Target, human-type large ribosomal subunit protein uL13: MKTFSAKPHEVNREWFVIDAAGKVLGRLAAEIAHRLRGKHKPIYTPHVDTGDFIVVINVDKMRVTGNKAESKMYYRHSGYPGGIYETSFAKMHARFPGRPLEKAVKGMLPKGPLGYAMLKKLKIYAGAAHPHAAQQPRQLEVRA
Starting binder, a minibinder of 63 residues: QSDFDDLDIADIIDLDEFDDYLEKAIAEFPERAEETGSDTEEEFDKYLDKAIEKFFERAAEAQ

Here is the predicted structure of the unmutated complex.
């Protein structure tokens, strides 16, 4: 009798690094959550953490998607930037780097101990440096 | 409980709408912090958790 079920110690977990520069927050969070859950793997089992480790760098350089039409209009003609909104966003990212991304990912993960374990595999860094070189994380291109 | 076993919330929400909503919430936090007198990381985290949860609850109800 054989029943396919992923066993935790048999799961091959890979390490990936994602450059968040130029990426938008929600789209990046969705891709990260998908990989933390392991749904992209054929051995995915809902009650077993089959996901990978995800390192995210340059989160201080994430892109704003706001109302570009209004910002563009004010920038061109008045010198008054429509960017008070963007300035506040940039301030919050500089003050609490990575917190918005982590919270967005958390919201997309299961509640409880399994989701907490998945979230623990997310490693977020404000600059380009990270301490995981020994794991040789592979660069992951995301469409965010 | 199978509601979230195979469900990927990212597959059922409008990510463009989510991005816009989240960025607005983040940009609005400084005004909220001035009014309450508290701008700690814990308060920011709690504020974002509530905002994100509300958005996802609305998206789930539209299913």
């Amino acid at each position: 009798m054989k029943t396919f079920s992923a066993k935790p110690h048999e799961v091959n977990r890979e390490w990936f690094v994602i450059d968040a520069a130029g990426k938008v927050l929600g789209r990046l969070a969705a891709e990260i959550a998908h990989r933390l859950r392991g749904k992209h793997k054929p051995i995915y089992t809902p009650h077993v953490d089959t996901g990978d480790f995800i390192v995210v760098i340059n989160v201080d350089k994430m892109r704003v998607t706001g109302n570009k039409a209004e910002s563009k209009m004010y920038y061109r003609h008045s010198g008054y930037p429509g960017g008070i909104y963007e300035t506040s966003f940039a301030k919050m990212h500089a003050r609490f780097p990575g917190r918005p991304l982590e919270k967005a990912v958390k919201g997309m993960l299961p509640k409880g101990p399994l989701g907490y374990a998945m979230l623990k595999k997310l490693k977020i860094y404000a600059g380009a440096a990270h301490p995981h070189a020994a794991q040789q994380p592979r660069q992951l291109e995301v469409r965010a | 409980q199978s509601d979230f076993d195979d469900l990927d919330i990212a597959d059922i929400i409008d990510l463009d709408e989510f991005d816009d909503y989240l960025e607005k919430a983040i940009a609005e936090f400084p005004e909220r912090a001035e009014e309450t007198g508290s701008d700690t990381e814990e308060e920011f985290d709690k504020y974002l958790d509530k905002a994100i949860e509300k958005f996802f609850e609305r998206a789930a109800e539209a299913q």

The target is a protein of the large ribosomal subunit, and the sequence shown may be one domain of it. Everything below, structures and verdicts on binding alike, was computed by a model; nothing was measured, and whether any of these designs really binds is unknown.

The site on the target is built mostly from helices. One stretch runs from Leu25 through Gly26, Arg27 and Ala30 to His34 and Arg37. A second carries Tyr85, Phe89, Met92 and Arg95, and a third runs from Arg99 and Pro100 through Lys103 and Ala104 to Gly107 and Met108. Loop residues, among them Lys39, Val64, Thr65, Gly66 and Phe96, fill in the edges. The surface therefore mixes greasy patches with a good deal of positive charge.

The starting binder met it with an acidic N-terminal loop and two helices. In the loop, the backbone of Phe4, Asp5 and Leu7 hydrogen-bonded to the target's Arg37, while Ile9 and Ala10 lay against Met108 and Ala30. In the first helix, Leu15, Phe18, Leu22, Ile26 and Phe29 supplied nonpolar contacts, and Asp19 and Glu23 hydrogen-bonded to the target. In the second helix, Glu41, Asp45 and Asp49 paired with the target's Arg99, Lys103 and Lys106, with Phe44, Leu48, Ile52 and Phe56 between and beyond them. Asp39, in the loop before that helix, paired with Arg95.

## Design 1: F44Y

The first substitution, F44Y, was predicted to boost binding, and it was carried forward. Residue 44 sits in the binder's second helix. As phenylalanine it packed against the target's Phe96, Arg99 and Pro100; as tyrosine it kept all three and also reached Met92. Tyrosine retains the aromatic ring and adds a polar hydroxyl, which probably suits a spot where greasy side chains and an arginine lie together. Small shifts appeared elsewhere, including a new hydrogen bond from the binder's Asp16 to the target's Asn67.

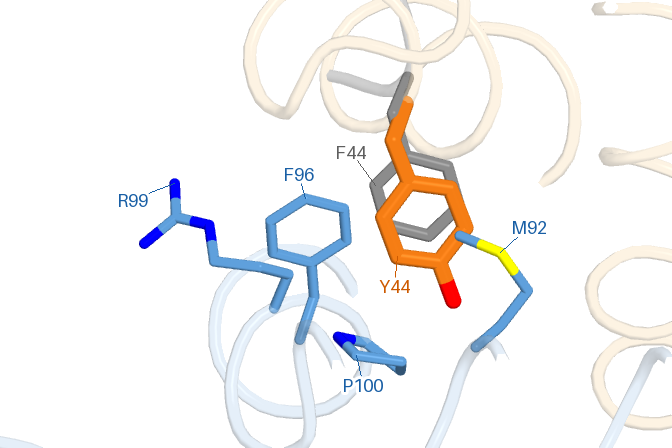
F44Y in close-up, with the old side chain in gray, the new one in orange and the target's Met92, Phe96, Arg99 and Pro100 in blue. Only one of the repeated predictions is pictured each time, with dashes for its possible hydrogen bonds; the text goes by what most predictions agree on, which may be fewer bonds.

## Design 2: D39N

With Tyr44 in place, D39N came next, and the modelled interaction got weaker. The working design stayed as it was. Asp39, in the loop leading into the second helix, had formed a salt bridge with the target's Arg95. Asn39 still hydrogen-bonded to that arginine but carried no charge. Losing the attraction between opposite charges is the likely reason for the drop, although Tyr44 also lost its contact with Pro100 in this model.

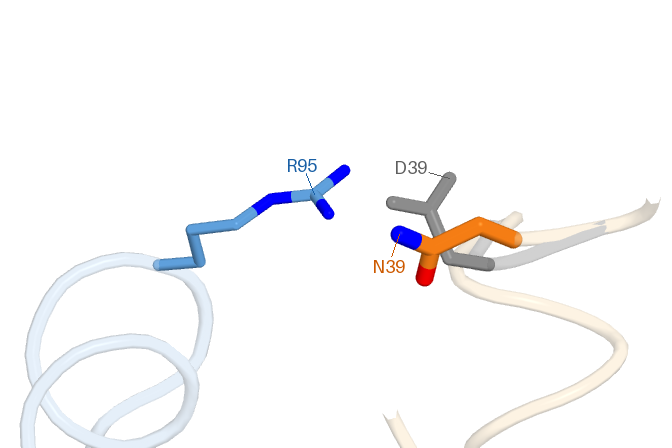
D39N in close-up, with the target's Arg95.

## Design 3: I13M

I13M, in the binder's N-terminal loop, was predicted to diminish binding, so Ile13 was kept. The contacts offer little explanation. Isoleucine only grazed the target's Met108, and methionine did the same. Asp16 lost its hydrogen bond to Asn67 and Asp19 its packing on Val64, but these are modest changes at other positions, and they do not settle why the longer, more flexible side chain fared worse.

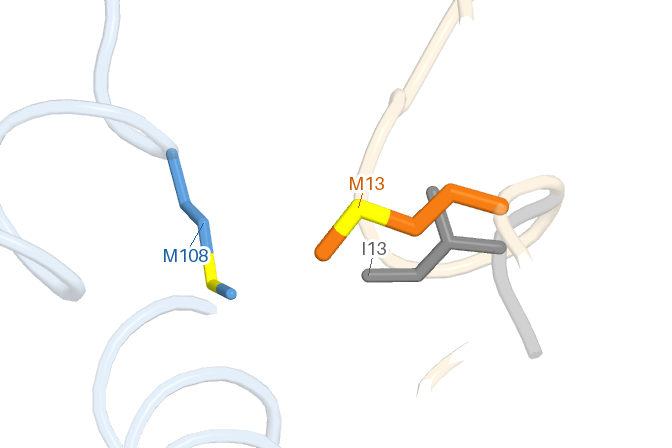
I13M in close-up, with the target's Met108.

## Design 4: A10W

A10W replaced one of the smallest side chains in the loop with the largest. The prediction was for weaker binding, and Ala10 remained in the working design. Alanine had rested on the target's Ala30 and Met108. Tryptophan held both and added Ala33 and His34, so the verdict did not follow from the amount of contact. One plausible reading is that so bulky a group cost more to accommodate here than its extra contacts returned.

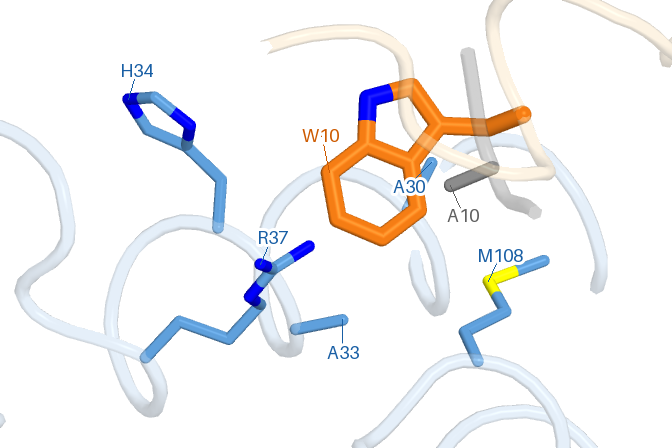
A10W in close-up, with the target's Ala30, Ala33, His34, Arg37 and Met108.

## Design 5: D6G

D6G, also in the N-terminal loop, left the predicted binding about level, and the working design did not change. Asp6 had hydrogen-bonded to the target's Tyr44 (not to be confused with the binder's own Tyr44). Glycine, with no side chain to offer, kept no lasting contact with the target. That the loss made so little difference suggests this hydrogen bond contributed little to the modelled interaction.

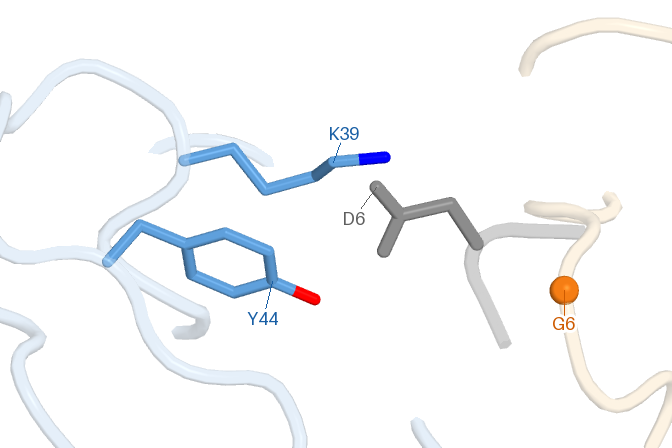
D6G in close-up, with the target's Lys39 and Tyr44.

## Design 6: F4Y/I13M

F4Y/I13M paired a new substitution near the binder's N-terminus with the methionine already seen at position 13. Together they weakened the modelled interaction, and neither was kept. Residue 4 had no steady contact with the target either as phenylalanine or as tyrosine, and residue 13 again did no more than brush Met108. Since I13M had lowered the prediction on its own, it may account for the result here; what F4Y added, if anything, cannot be told.

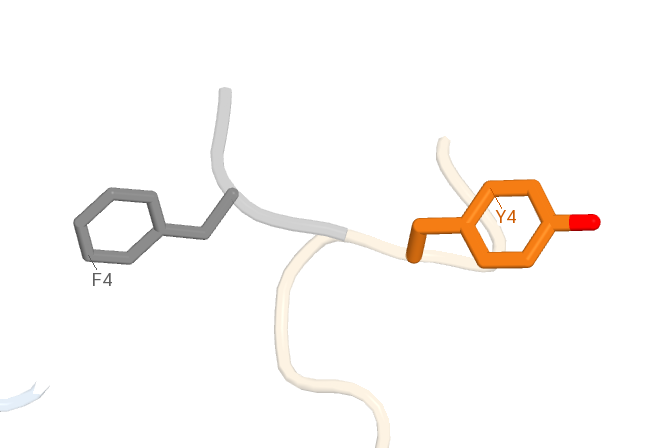
F4Y in close-up, with the old binder laid onto the new pose; no target residue is close enough to be drawn.

## Design 7: D39E

D39E returned to the loop before the second helix, this time keeping the negative charge and lengthening the side chain. No real change in binding was predicted, and Asp39 stayed. Glutamate preserved the salt bridge with the target's Arg95 and formed another with Lys91. Set beside D39N, this suggests that the charge matters more than the exact length of the side chain, and that the additional pairing with Lys91 brought no clear benefit.

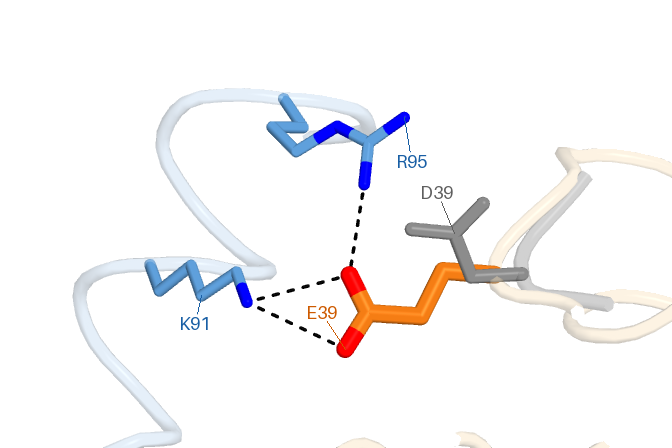
D39E in close-up, with the target's Lys91 and Arg95.

## Design 8: D11E

D11E made a similar one-carbon extension in the N-terminal loop, and the outcome was again close to even, with the working design left alone. Asp11 had no steady partner on the target, whereas Glu11 formed a salt bridge with Lys39. A new charge pair might have been expected to help. That it did not may mean the pairing was worth little at this position, or that small losses elsewhere, at Asp16 and Asp19, offset it.

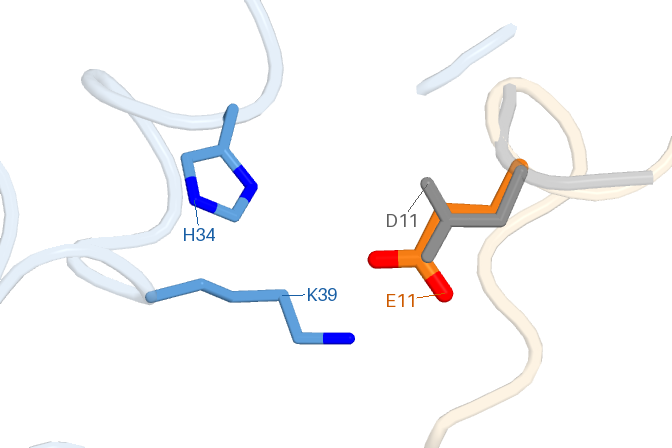
D11E in close-up, with the target's His34 and Lys39.

## Design 9: A27M/Y44F

A27M/Y44F enlarged a small residue in the first helix and put phenylalanine back at position 44. The pair was predicted to diminish binding, and the working design kept Ala27 and Tyr44. Met27 held the contacts alanine had made with the target's Tyr85 and Phe89 and added Ser88. Phe44 touched the same residues as Tyr44 but lacked the hydroxyl. Because Y44F simply undoes the first substitution, it probably explains at least part of the loss; whether A27M helped or hurt remains open.

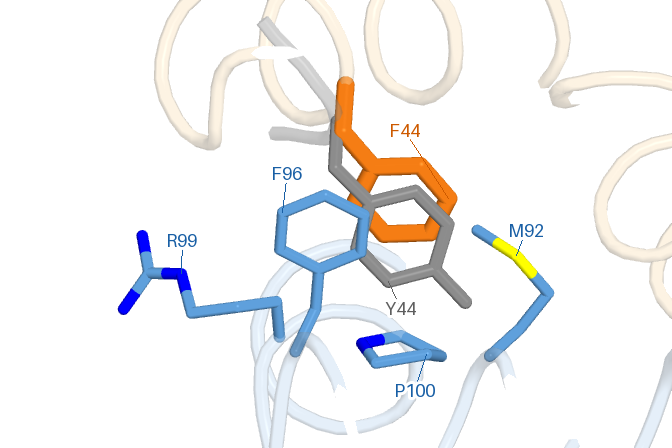
Y44F in close-up, with the target's Met92, Phe96, Arg99 and Pro100.

## Design 10: D3Y/D16E

D3Y/D16E changed one residue near the binder's N-terminus and one in the first helix. The modelled interaction got stronger, and both substitutions joined Tyr44 in the working design. The contacts do not explain why. Neither Asp3 nor Tyr3 had a steady partner on the target. Asp16 had hydrogen-bonded to and packed against Asn67, while Glu16 merely skimmed Gly66. Glu23 did gain packing on Thr65, but that is a small change, and the two substitutions were never tried apart, so the credit cannot be divided.

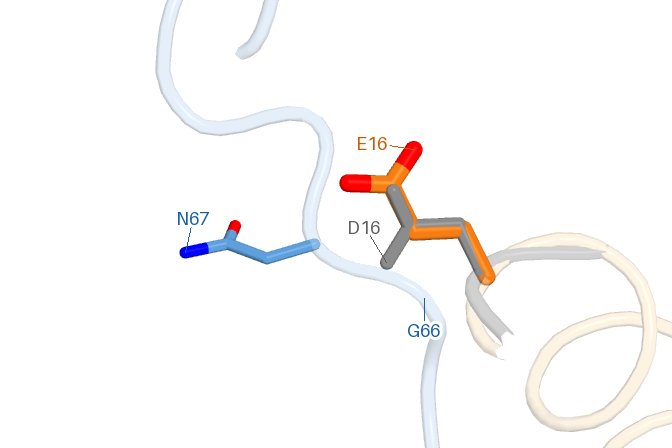
D16E in close-up, with the target's Gly66 and Asn67.

## Design 11: I26K

I26K placed a charged side chain in the middle of the first helix, and binding was predicted to be far weaker. Ile26 stayed. It had packed among the target's Val64, Phe89, Met92 and Pro100, a thoroughly nonpolar setting. With lysine the model no longer settled on a reliable placement of the binder, so no new contacts can be read. The probable cause is the positive charge, which is poorly suited to surroundings that offer it no partner.

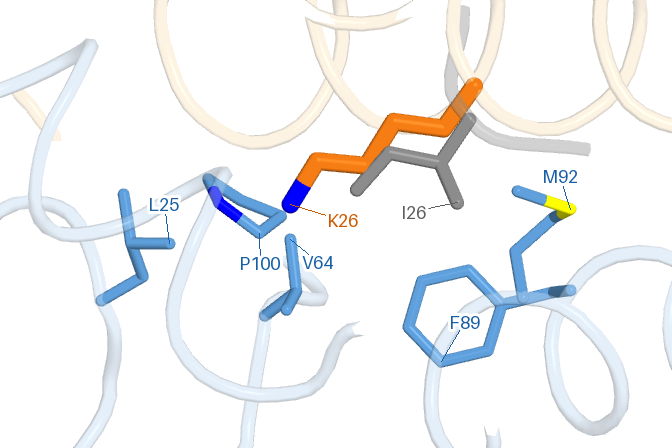
I26K in close-up, the variant laid onto the earlier design's pose, with the target's Leu25, Val64, Phe89, Met92 and Pro100.

## Design 12: D11E/I13F

D11E/I13F combined the earlier glutamate with a third kind of side chain at position 13. A weaker interaction was predicted, and both original residues were retained. This time Glu11 found no steady partner, and Phe13 lost even the slight touch on Met108 that isoleucine had. D11E had been nearly neutral alone, though in a slightly different binder, so I13F is the likelier source of the loss. Nearby, Ala10 also lost its packing on Ala30, while Ile9 gained it.

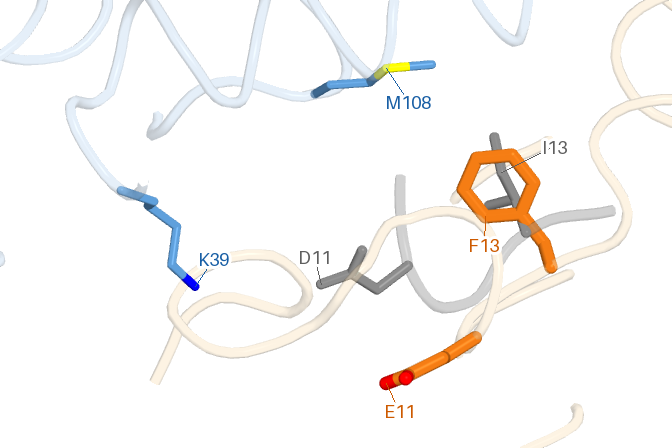
D11E and I13F in close-up, with the target's Lys39 and Met108.

## Design 13: F18L/K24Q

F18L/K24Q altered two positions in the first helix, and the pair was predicted to diminish binding; neither was adopted. Phe18 had packed on the target's Ala104, but the smaller Leu18 only skirted Gly26 and Met108. Gln24 kept the backbone hydrogen bond to Tyr85 yet lost the packing that lysine's side chain had provided. Both changes reduced contact, which fits the outcome, but their shares cannot be separated.

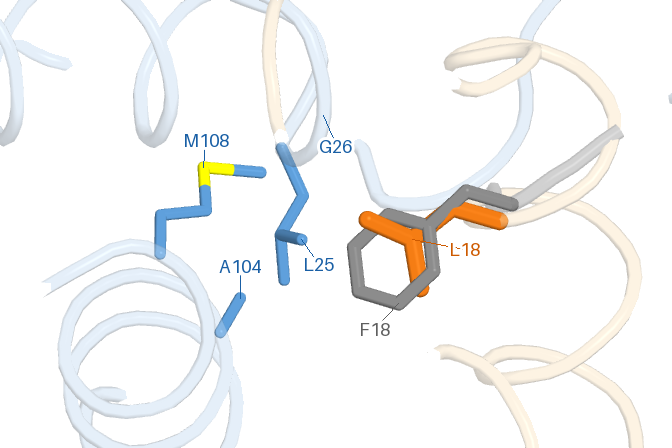
F18L in close-up, with the target's Leu25, Gly26, Ala104 and Met108.

## Design 14: L15S/F56L

L15S/F56L trimmed a nonpolar side chain in each helix. The modelled interaction became far weaker, and Leu15 and Phe56 were kept. Leucine had packed on the target's Gly26, Arg27 and Ala30, where serine made no steady contact. Phe56 had covered Gly107 and Met108, and Leu56 scarcely met Gly107. New salt bridges from Asp6 to Arg37 and Lys39 did not make up the difference. Lost nonpolar contact is the likely cause, though which position cost more is unknown.

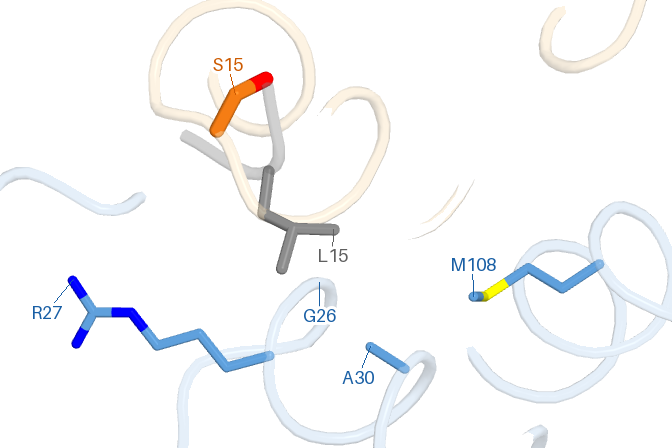
L15S in close-up, with the target's Gly26, Arg27, Ala30 and Met108.

## Design 15: D45S

D45S removed a negative charge from the second helix, yet the predicted binding hardly moved, and Asp45 stayed. Aspartate had formed salt bridges with the target's Arg99 and Lys103; serine kept only a hydrogen bond to Arg99. The binder's Glu41 and Asp49 also pair with those two residues, so the charge at 45 may be partly redundant.

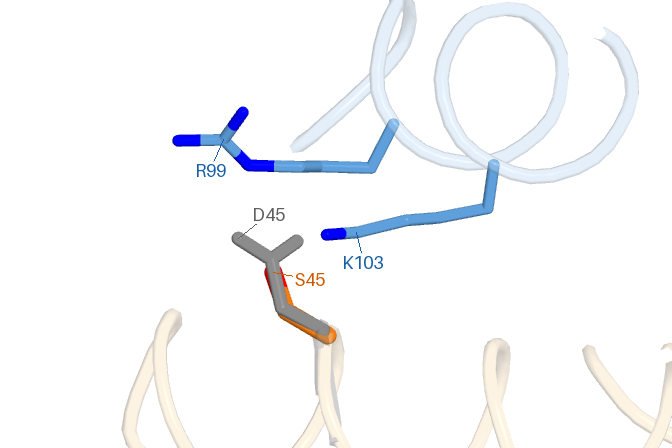
D45S in close-up, with the target's Arg99 and Lys103.

## Design 16: D8W/K24W

D8W/K24W put tryptophan at one position in the N-terminal loop and one in the first helix. Binding was predicted to be far weaker, and both original residues remained. Asp8 had formed a salt bridge with the target's Lys39, and Lys24 had packed on Tyr85 while its backbone hydrogen-bonded there. The model gave no trustworthy placement for the variant, so its contacts cannot be interpreted. Swapping two charged side chains for large, neutral ones may have been disruptive, but the pair does not show which mattered.

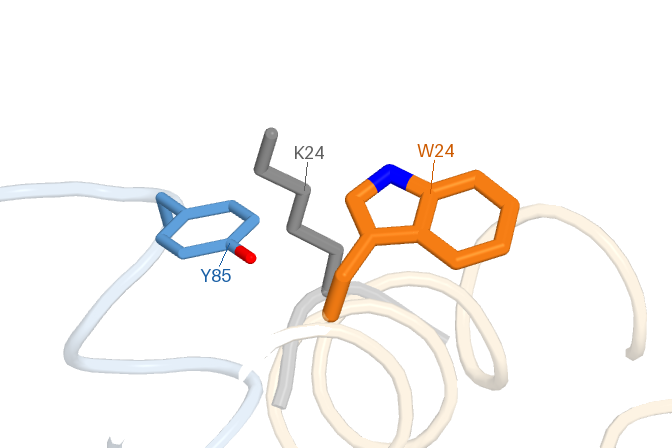
K24W in close-up, the variant laid onto the earlier design's pose, with the target's Tyr85.

## The final design

The best design overall was the one carrying D3Y, D16E and F44Y, which was predicted to bind far more strongly than the starting binder.

Final binder: QSYFDDLDIADIIDLEEFDDYLEKAIAEFPERAEETGSDTEEEYDKYLDKAIEKFFERAAEAQ

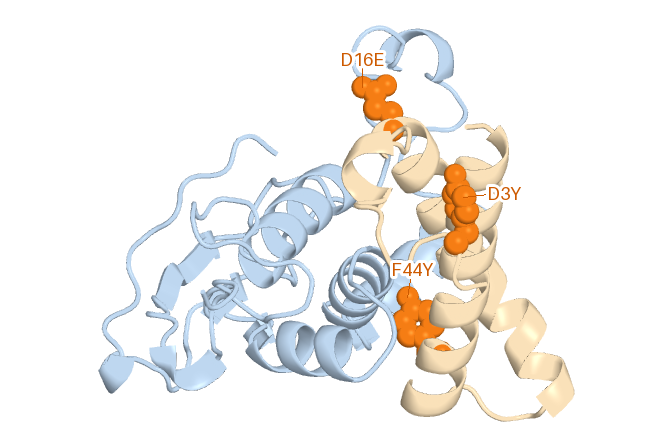
The whole final complex, with the target in pale blue, the binder in pale orange and the side chains that differ from the start shown as orange spheres.

## What this target wants from a binder

The predictions favor a nonpolar first helix against the target's greasy surface. Ile26, among Val64, Phe89, Met92 and Pro100, is the clearest case: a lysine there was heavily penalized. Leu15 and, from the second helix, Phe56 also appear to need their bulk, though they were only tested together. Phe18 and Lys24 are best left alone on present evidence, with the same caution about paired changes.

In the second helix, position 44 favors tyrosine over phenylalanine beside Phe96, Arg99 and Pro100. Around it, acidic side chains suit the target's arginines and lysines, but not every one is equally important. At 39 a negative charge facing Arg95 is favored, and aspartate and glutamate serve about equally well, while asparagine does not. At 45 serine was tolerated.

The N-terminal loop rewards restraint. Alanine is preferred to tryptophan at 10, and isoleucine held up better at 13 than methionine, and probably better than phenylalanine. Positions 6 and 11 proved forgiving, so added charge pairs there promise little. Tyr3 and Glu16 are worth keeping as a pair, even though their contacts do not reveal why. What the predictions advise against is burying a charge in the nonpolar patch, trimming the large side chains that cover it, or assuming that more contact always means stronger binding.